Student: The target is an MBL fold metallo-hydrolase from a Berkelbacteria bacterium, possibly one domain of it. The site spans several strands, with nearby loop and helix residues.

Target sequence: MQLTRTTDALAQVKTKQATLTLNDGITIKPDASVGSGAKTLPGPGEYEVADIFAEVSPDLAHFHAEDLTLAYLGHRKRAVTDDELGDLENVDVLLVAVDSENPDELAAITKLTAAIEPRIIVLIGADPTTFAKLRGTPPEVVETLKLSRKELPEEESLAYILK

Starting minibinder, 83 residues: GRSLIFEPDKKPPILRYKEGGENKLTSLKRFLKEVGKKVGKKKFSKREYERLVDFVSENWRSSKDIDELAEKVASFIKENFLQ

A model of the two together, with the target as the first chain:
Amino acid sequence: MQLTRTTDALAQVKTKQATLTLNDGITIKPDASVGSGAKTLPGPGEYEVADIFAEVSPDLAHFHAEDLTLAYLGHRKRAVTDDELGDLENVDVLLVAVDSENPDELAAITKLTAAIEPRIIVLIGADPTTFAKLRGTPPEVVETLKLSRKELPEEESLAYILK
Amino acid sequence: GRSLIFEPDKKPPILRYKEGGENKLTSLKRFLKEVGKKVGKKKFSKREYERLVDFVSENWRSSKDIDELAEKVASFIKENFLQ
């Protein structure tokens, strides 16, 4: 799968069969060869579109596609609950939207990533210098991130910022 | 077709069911979590989850709908995991 940032607040996840757009809402557009018409997910629930499984709650979403599990945390207005933390267990990729000028938000996210230990951390809108200080290692800043089950790190978490 | 289908080979495993004439779905993990909440079981170990997968696999065809399957799963949890 391929992850990009298309605007300040948008992430796009492209699979072989569909494009997933993440902003204030969640939209799945099947590739023309698979189906037609984009589907905007109407709220909390469970969905399957073009081999993307989505489990949506008010403050987070999970996706399963191409043998990878991805959790999406938009701009959070509250701490993650214990139930939500349990749901984030065993995710391969944690994708987080942040405010790049808010060091308290980045500190909370660093703490959360240490608790979850995903193999891949992807931040949207994070200041690279601030995040590097909080985490202790610099993230890789990229325009495009390509991911596959085979290429996941075995023992470490790798951090990326989508610019 | 059937009002309840279990697809154990999907990723994640999925239950498909009818409710009010509409086709709906849920992951097996979410289904088990919601049934567990109803009987006071908040979390399942890996071994408990595996036993529940086997139980659902053995009992989904004999269940007329998702509510009947939920009742069977709830009873299984009470008898095996809450004593």
């Amino acid at each position: 799968m391929q992850l990009t940032r298309t605007t300040d607040a948008l992430a796009q996840v492209k699979t072989k069969q569909a494009t997933l757009t993440l902003n204030d809402g969640i939209t799945i557009k099947p590739d023309a060869s698979v189906g037609s018409g984009a589907k905007t997910l109407p709220g909390p629930g469970e969905y399957e579109v073009a081999d993307i499984f989505a489990e949506v709650s008010p403050d987070l979403a999970h996706f399963h596609a191409e043998d990878l599990t991805l959790a999406y945390l938009g701009h959070r207005k509250r701490a993650v609950t214990d139930d939500e933390l349990g749901d984030l267990e065993n995710v391969d990729v944690l994708l987080v939207a942040v405010d790049s000028e808010n060091p308290d938000e980045l500190a909370a996210i660093t703490k959360l990533t240490a608790a979850i230990e995903p193999r891949i951390i992807v931040l949207i809108g994070a200041d690279p210098t601030t995040f590097a200080k909080l985490r202790g290692t610099p993230p890789e800043v990229v325009e495009t991130l390509k991911l596959s089950r085979k290429e996941l790190p075995e023992e470490e978490s790798l951090a990326y910022i989508l610019k | 077709g059937r009002s309840l289908i279990f697809e154990p080979d999907k990723k994640p495993p999925i239950l498909r069911y009818k409710e009010g004439g509409e086709n709906k779905l849920t992951s097996l993990k979410r289904f088990l979590k919601e049934v567990g909440k109803k009987v006071g079981k908040k979390k399942f170990s890996k071994r408990e989850y595996e036993r529940l997968v086997d139980f659902v696999s053995e009992n989904w065809r004999s269940s007329k709908d998702i509510d009947e399957l939920a009742e069977k799963v709830a009873s299984f949890i009470k008898e095996n995991f809450l004593q």

How do they meet?

Tutor: The binder's Pro12, Ile14, Leu25 and Ser27 gather around the target's Phe53, while lysines and arginines pair with acidic target residues. All structures and outcomes we discuss are computed predictions, plausible but not verified by measurement. Each variant is compared with its parent, the best design so far.

Student: The binder's Thr26 hydrogen-bonds to target Glu46, while Arg30 lies against Glu46 and forms salt bridges with Glu55 and Asp87. What's the predicted effect of Thr26Ile with Arg30Phe on binding?

Tutor: Negative, strongly so. No reliable pose emerges, probably because hydrophobic side chains cannot replace polar bonds to those carboxylates.

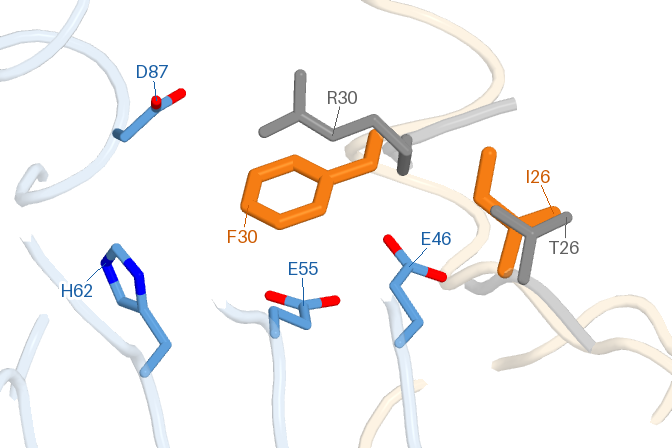
Arg30Phe and Thr26Ile, with old side chains gray, new ones orange, and target Glu46, Glu55 and Asp87 blue. The close-ups each come from a single predicted structure, whose polar contacts are dashed; a bond that most other predictions lack is treated as absent in the text.

Student: Binder Pro12 rests on target Phe53 and His64, and Lys37 grazes target Asp83. Up, down or flat: how does Pro12Tyr with Lys37Phe affect predicted binding?

Tutor: Far down, with no dependable placement. The loop may need proline's compact, rigid ring, though the mutations aren't tested separately.

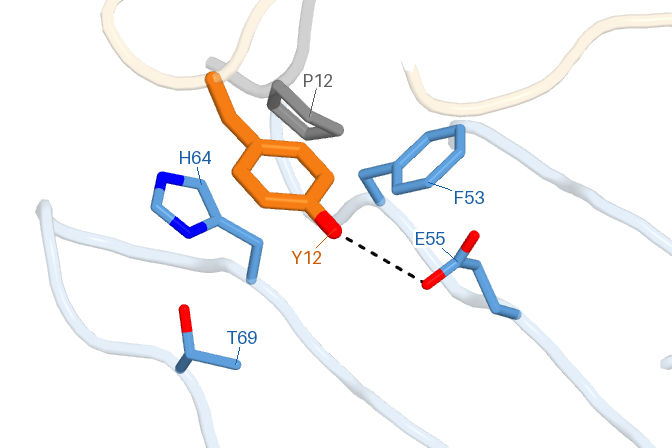
Pro12Tyr beside target Phe53, Glu55 and His64.

Student: Arg30Ala with Lys37Ser trims the arginine bridging target Glu55 and Asp87 and the lysine near Asp83. Does complementarity improve?

Tutor: No, predicted binding worsens greatly, and the pose is uncertain. Alanine has neither the reach nor the charge for those bridges, which is the likely cost.

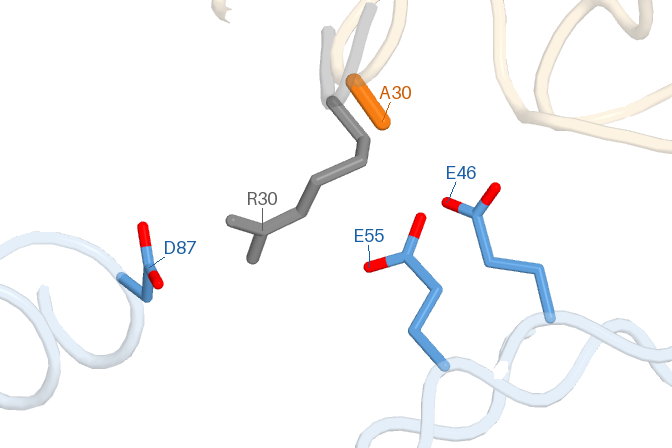
Arg30Ala with target Glu46, Glu55 and Asp87.

Student: Pro12Glu replaces the proline on target Phe53 and His64, and Lys33Glu the lysine paired with target Asp83 and Asp87. What's their combined effect?

Tutor: Very negative for modelled binding, with no settled pose. Added carboxylates are probably repelled by this acidic surface.

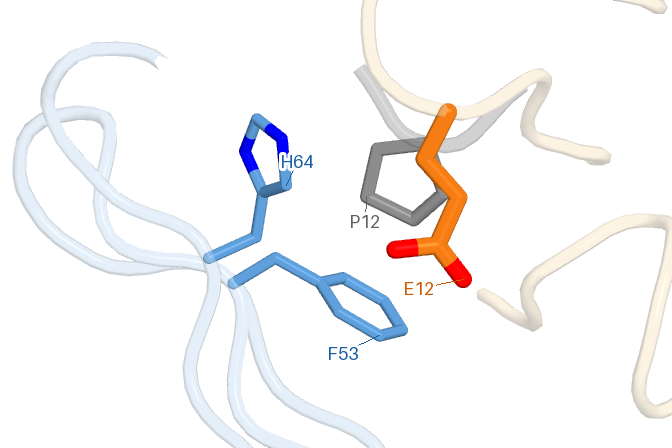
Pro12Glu laid onto the parent's pose, near target Phe53 and His64.

Student: Binder Arg16 pairs with target Glu48, as Arg30 does with Glu55 and Asp87. Is binding up, down or flat for Arg16Glu with Arg30Lys?

Tutor: Sharply down in the prediction, which can't place the binder. Lysine keeps its position's charge, but Glu16 would put an acid opposite an acid.

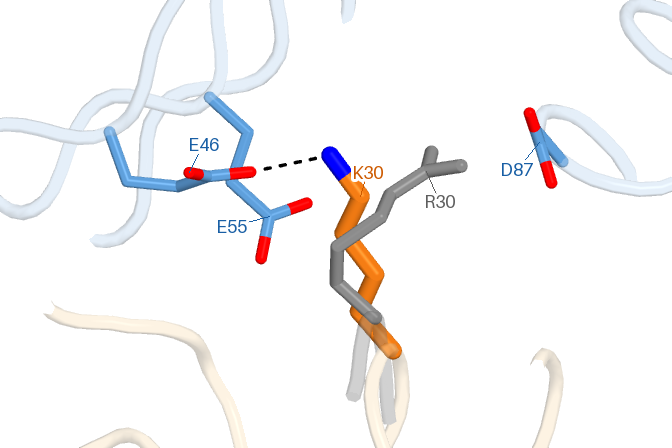
Arg30Lys among target Glu46, Glu55 and Asp87.

Student: Binder Lys11 touches target His64, bonds to it through the backbone, and pairs with Asp67. Does Lys11Tyr, again with Arg30Lys, improve the fit?

Tutor: No, expected binding is much worse, and no clear arrangement appears. Tyrosine cannot keep the Asp67 salt bridge, which may contribute.

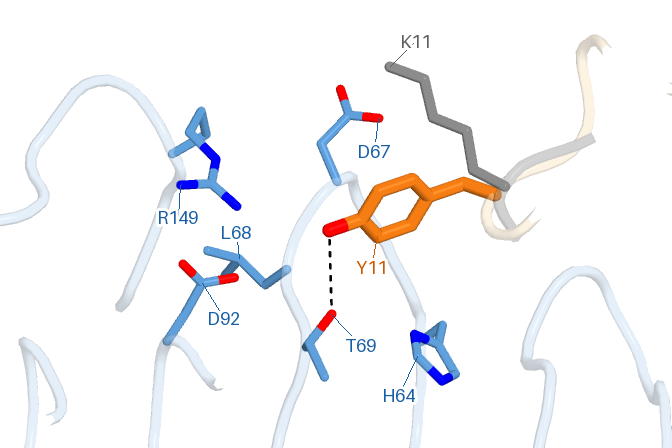
Lys11Tyr near target His64, Asp67 and Leu68.

Student: Binder Lys10 forms a salt bridge with target Glu48. What's the effect of Lys10Arg together with Lys11Leu?

Tutor: Strongly negative for predicted binding, without a trustworthy pose. Leucine also gives up the charge facing Asp67, though arginine's bulkier tip could matter too.

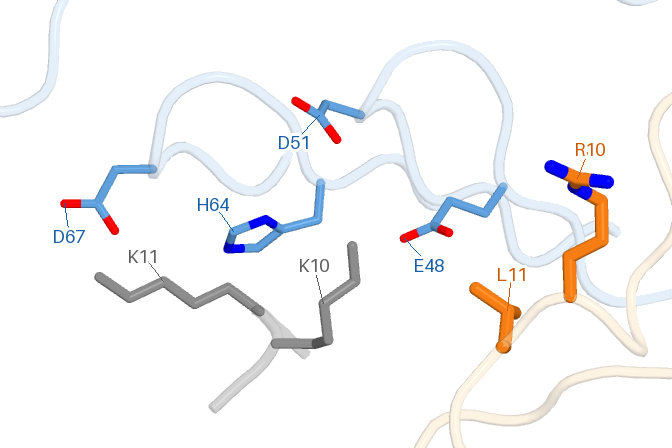
Lys10Arg and Lys11Leu laid onto the parent's pose, with target Glu48, Asp51, His64 and Asp67.

Student: Binder Leu25 sits against target Glu46, Tyr47 and Phe53. Which way does binding go for Leu25Phe with Arg30Lys?

Tutor: Far down, as computed, and the contacts are unresolved. A rigid aromatic ring may crowd the target's strands, but its effect can't be separated from the lysine's.

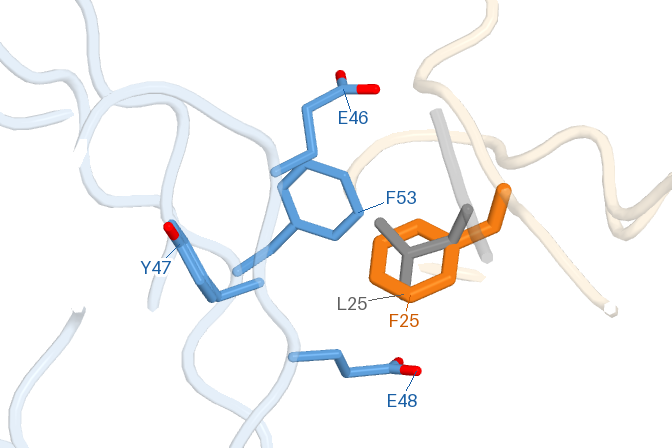
Leu25Phe against target Glu46, Tyr47 and Phe53.

Student: Binder Ser27 touches target Phe53 and hydrogen-bonds to Glu46 through both backbone and side chain. Does Ser27Ala with Arg30Lys improve complementarity?

Tutor: No, predicted binding worsens, though less drastically. Ala27 keeps the backbone bond and the Phe53 contact but loses the hydroxyl's bond. Lys30 lies against Glu46 and Glu55, pairing with Glu55 but no longer Asp87. Either loss could explain the decline. Since a pose survives here, Arg30Lys probably isn't the sole cause of the earlier collapses.

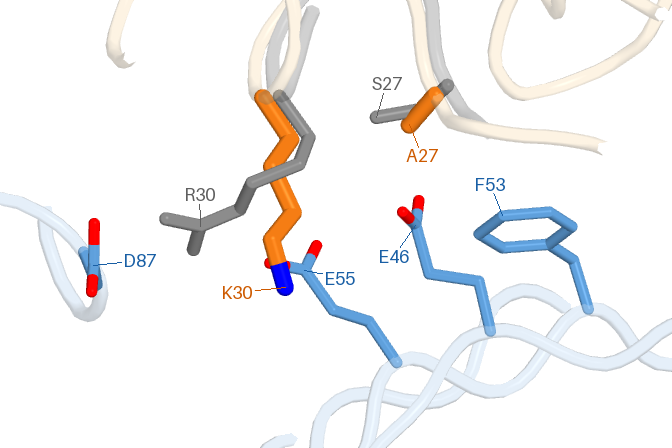
Arg30Lys and Ser27Ala with target Glu46, Phe53, Glu55 and Asp87.

Student: Pro12Leu changes the proline on target Phe53 and His64, and Ile66Val a binder helix residue with no lasting target contact. Their effect?

Tutor: Negative, with a large predicted loss and no firm pose. Hydrophobicity alone may not substitute for proline's shape, although Val66 might also disturb the binder's fold.

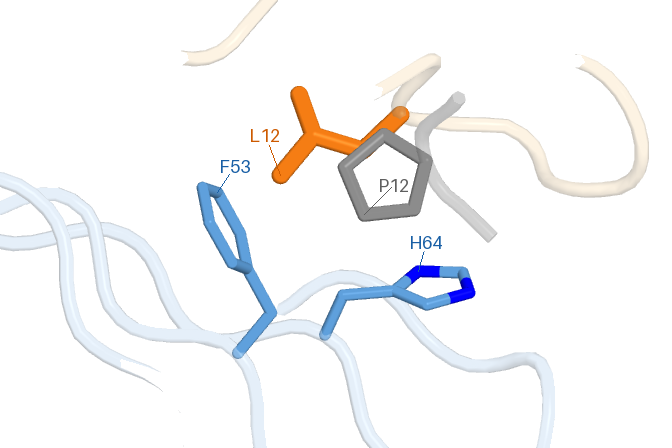
Pro12Leu beside target Phe53 and His64.

Student: Thr26Ile and Lys33Met replace the binder's partners for target Glu46 and for Asp83 and Asp87, respectively. Up, down or flat?

Tutor: Modelled binding goes steeply down, leaving the placement unclear. Methionine resembles lysine in shape and isoleucine branches like threonine, so the missing charge and hydroxyl are the likely causes.

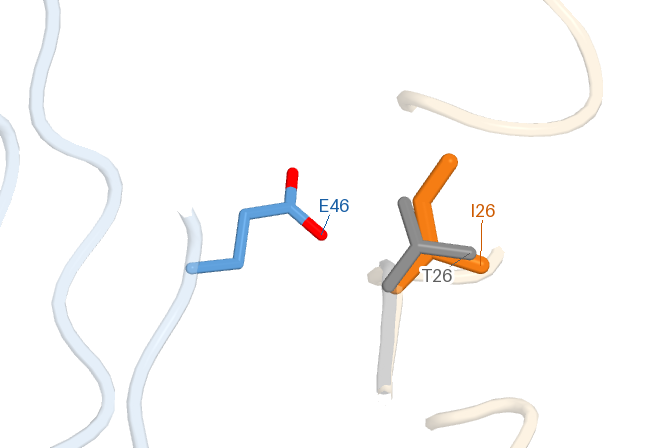
Thr26Ile next to target Glu46.

Student: Binder Ile14 leans on target Phe53. Does Ile14Asn improve the fit when combined with Lys10Arg, opposite target Glu48?

Tutor: No, predicted binding is far worse, with no convincing pose. A polar amide probably covers Phe53 poorly, but Lys10Arg appears in another poor variant and may share the blame.

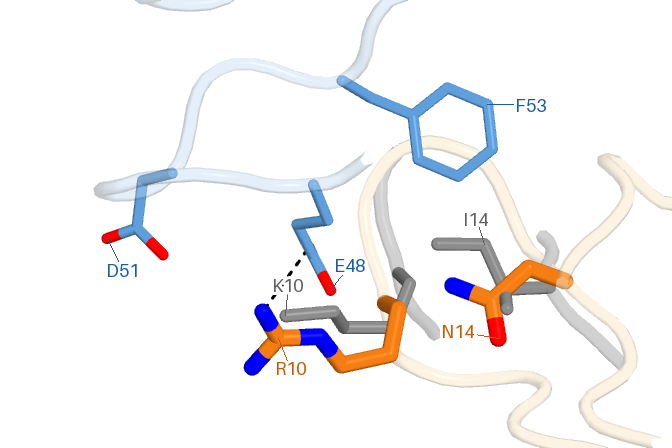
Lys10Arg and Ile14Asn with target Glu48, Asp51 and Phe53.

Student: Ile14Leu changes that same Phe53 contact, and Arg47Glu a binder helix residue with no persistent target partner. What's their effect?

Tutor: Positive: predicted binding improves, and this variant becomes the parent. Leu14 still rests on Phe53, and Glu47 makes no regular contact, so the contacts don't explain the gain. Leucine's branching may suit the ring better, but either mutation could be responsible.

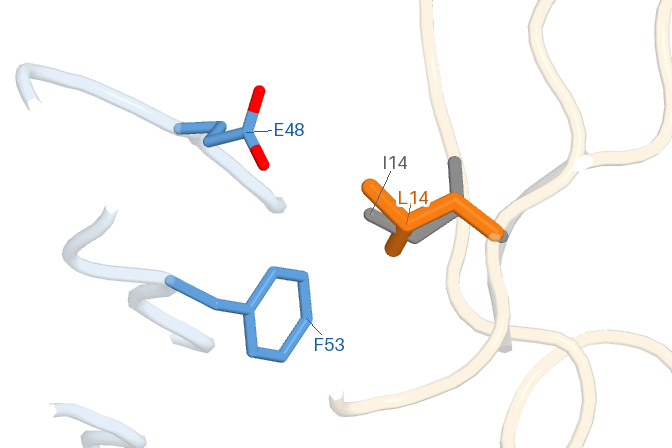
Ile14Leu near target Glu48 and Phe53.

Student: Leu25Gly removes the side chain lying on target Glu46, Tyr47 and Phe53, and Tyr49Phe alters a binder helix residue without stable target contact. Up, down or flat?

Tutor: Up for predicted binding, so both join Leu14 and Glu47 in the parent. Gly25 only skims the target, and the binder shifts. Lys11 gains packing and a backbone hydrogen bond with target Asp67, and Leu14 reaches target His64. Meanwhile Lys10 loses its bridge to Glu48, Pro12 leaves Phe53, and Thr26 loses its bond to Glu46. Removing bulk may let the binder settle differently, consistent with the poor Leu25Phe variant, though Tyr49Phe could contribute.

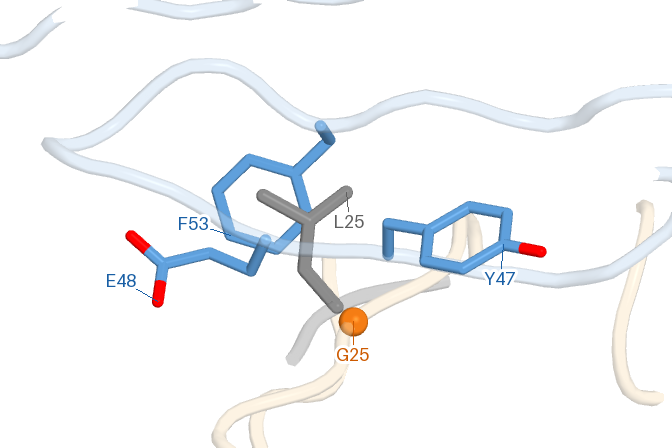
Leu25Gly, with the old binder laid onto the new pose, near target Tyr47, Glu48 and Phe53.

Student: In this parent, Pro12 rests on target His64, and Glu22 pairs with target Lys39. Does Pro12Leu with Glu22Arg improve complementarity?

Tutor: No, computed binding falls greatly and the pose becomes indeterminate. Arg22 would face another positive charge, and losing proline may again unsettle the loop.

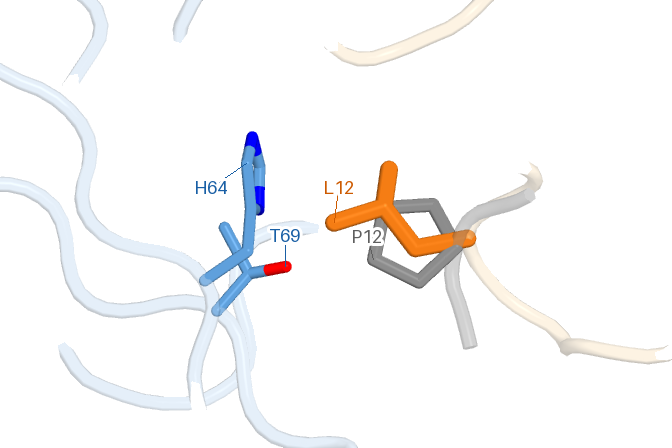
Pro12Leu laid onto the parent's pose, beside target His64 and Thr69.

Student: Binder Leu14 covers target Phe53 and His64, while Arg16 touches Phe53 and bridges Glu48 and Asp51. What's the effect of Leu14Asn with Arg16Asn?

Tutor: Heavily negative for expected binding, with no reliable docking. Short, neutral amides probably sacrifice both the ring packing and the charge pairing.

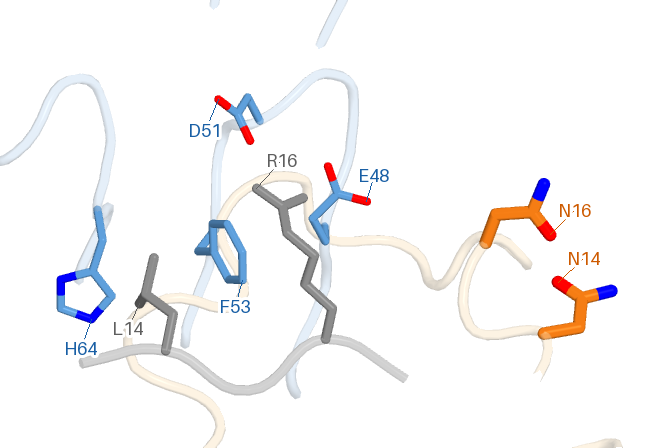
Arg16Asn and Leu14Asn laid onto the parent's pose, with target Glu48, Asp51, Phe53 and His64.

Student: Binder Asn23 brushes target Glu48. Ser27 now touches target His64 and bonds to Glu55 through backbone and side chain. Where does Asn23His with Ser27Gln send binding?

Tutor: Far down in the prediction, with no defined pose. Glutamine may be too long for a spot where the backbones come so close, though His23 isn't ruled out.

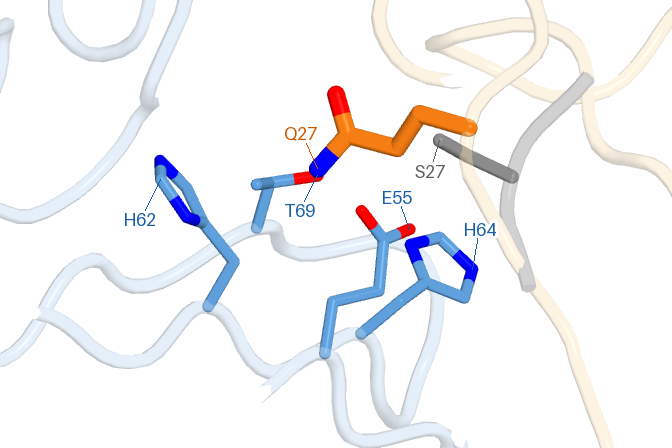
Ser27Gln among target Glu55, His62 and His64.

Student: Binder Lys10 now only grazes target Asp67, while Arg30 lies along target Glu46 and Glu55, pairing with Glu46. Does Lys10Glu with Arg30Asn improve the fit?

Tutor: No, predicted binding worsens severely, and the binder has no clear position. Asparagine cannot keep the salt bridge, and Glu10 may be repelled by Asp67.

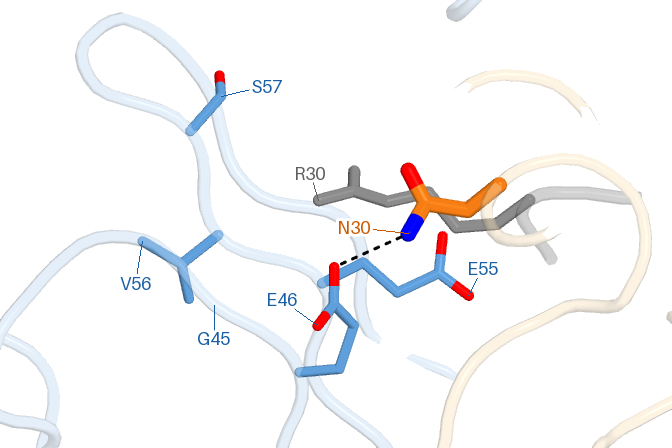
Arg30Asn near target Gly45, Glu46 and Glu55.

Student: Which design is best overall?

Tutor: The one carrying Ile14Leu, Leu25Gly, Arg47Glu and Tyr49Phe. Its predicted binding is far better than the starting design's, and its interface is modelled with confidence.

Final sequence: GRSLIFEPDKKPPLLRYKEGGENKGTSLKRFLKEVGKKVGKKKFSKEEFERLVDFVSENWRSSKDIDELAEKVASFIKENFLQ

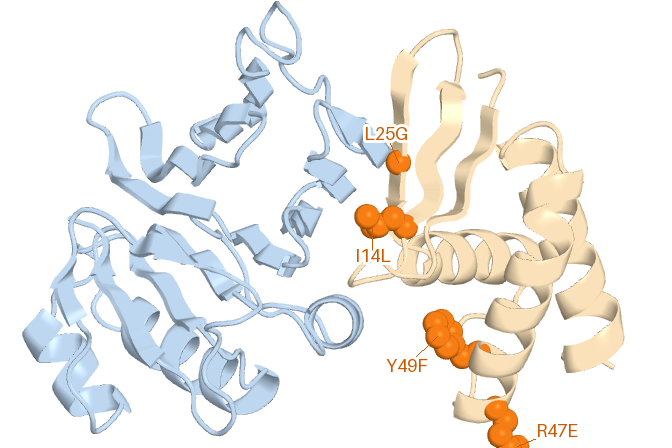
The whole final complex, with the target pale blue, the binder pale orange, and side chains that differ from the start as orange spheres.

Student: So what does this target want from a binder?

Tutor: The predictions favor compact packing surrounded by matched charges. In the middle, binder Leu14 covers target Phe53 and His64, with Pro12 also on His64. Small hydroxyl residues at binder positions 26 and 27 hydrogen-bond to target Glu55, and Lys11 makes a backbone bond to target Asp67. Glycine at binder position 25 may leave room for this pose.

Around them, the predictions favor long, positive side chains: Arg16 for target Glu48 and Asp51, Arg30 for Glu46, and Lys33 for Asp83 and Asp87. The binder's acidic Glu22 answers the target's Lys39.

They disfavor reversing or removing those charges, replacing Pro12, putting asparagine at 14, dropping the hydroxyls at 26 or 27, and adding bulk at 25. Because every variant pairs its mutations, each single-position preference remains an inference.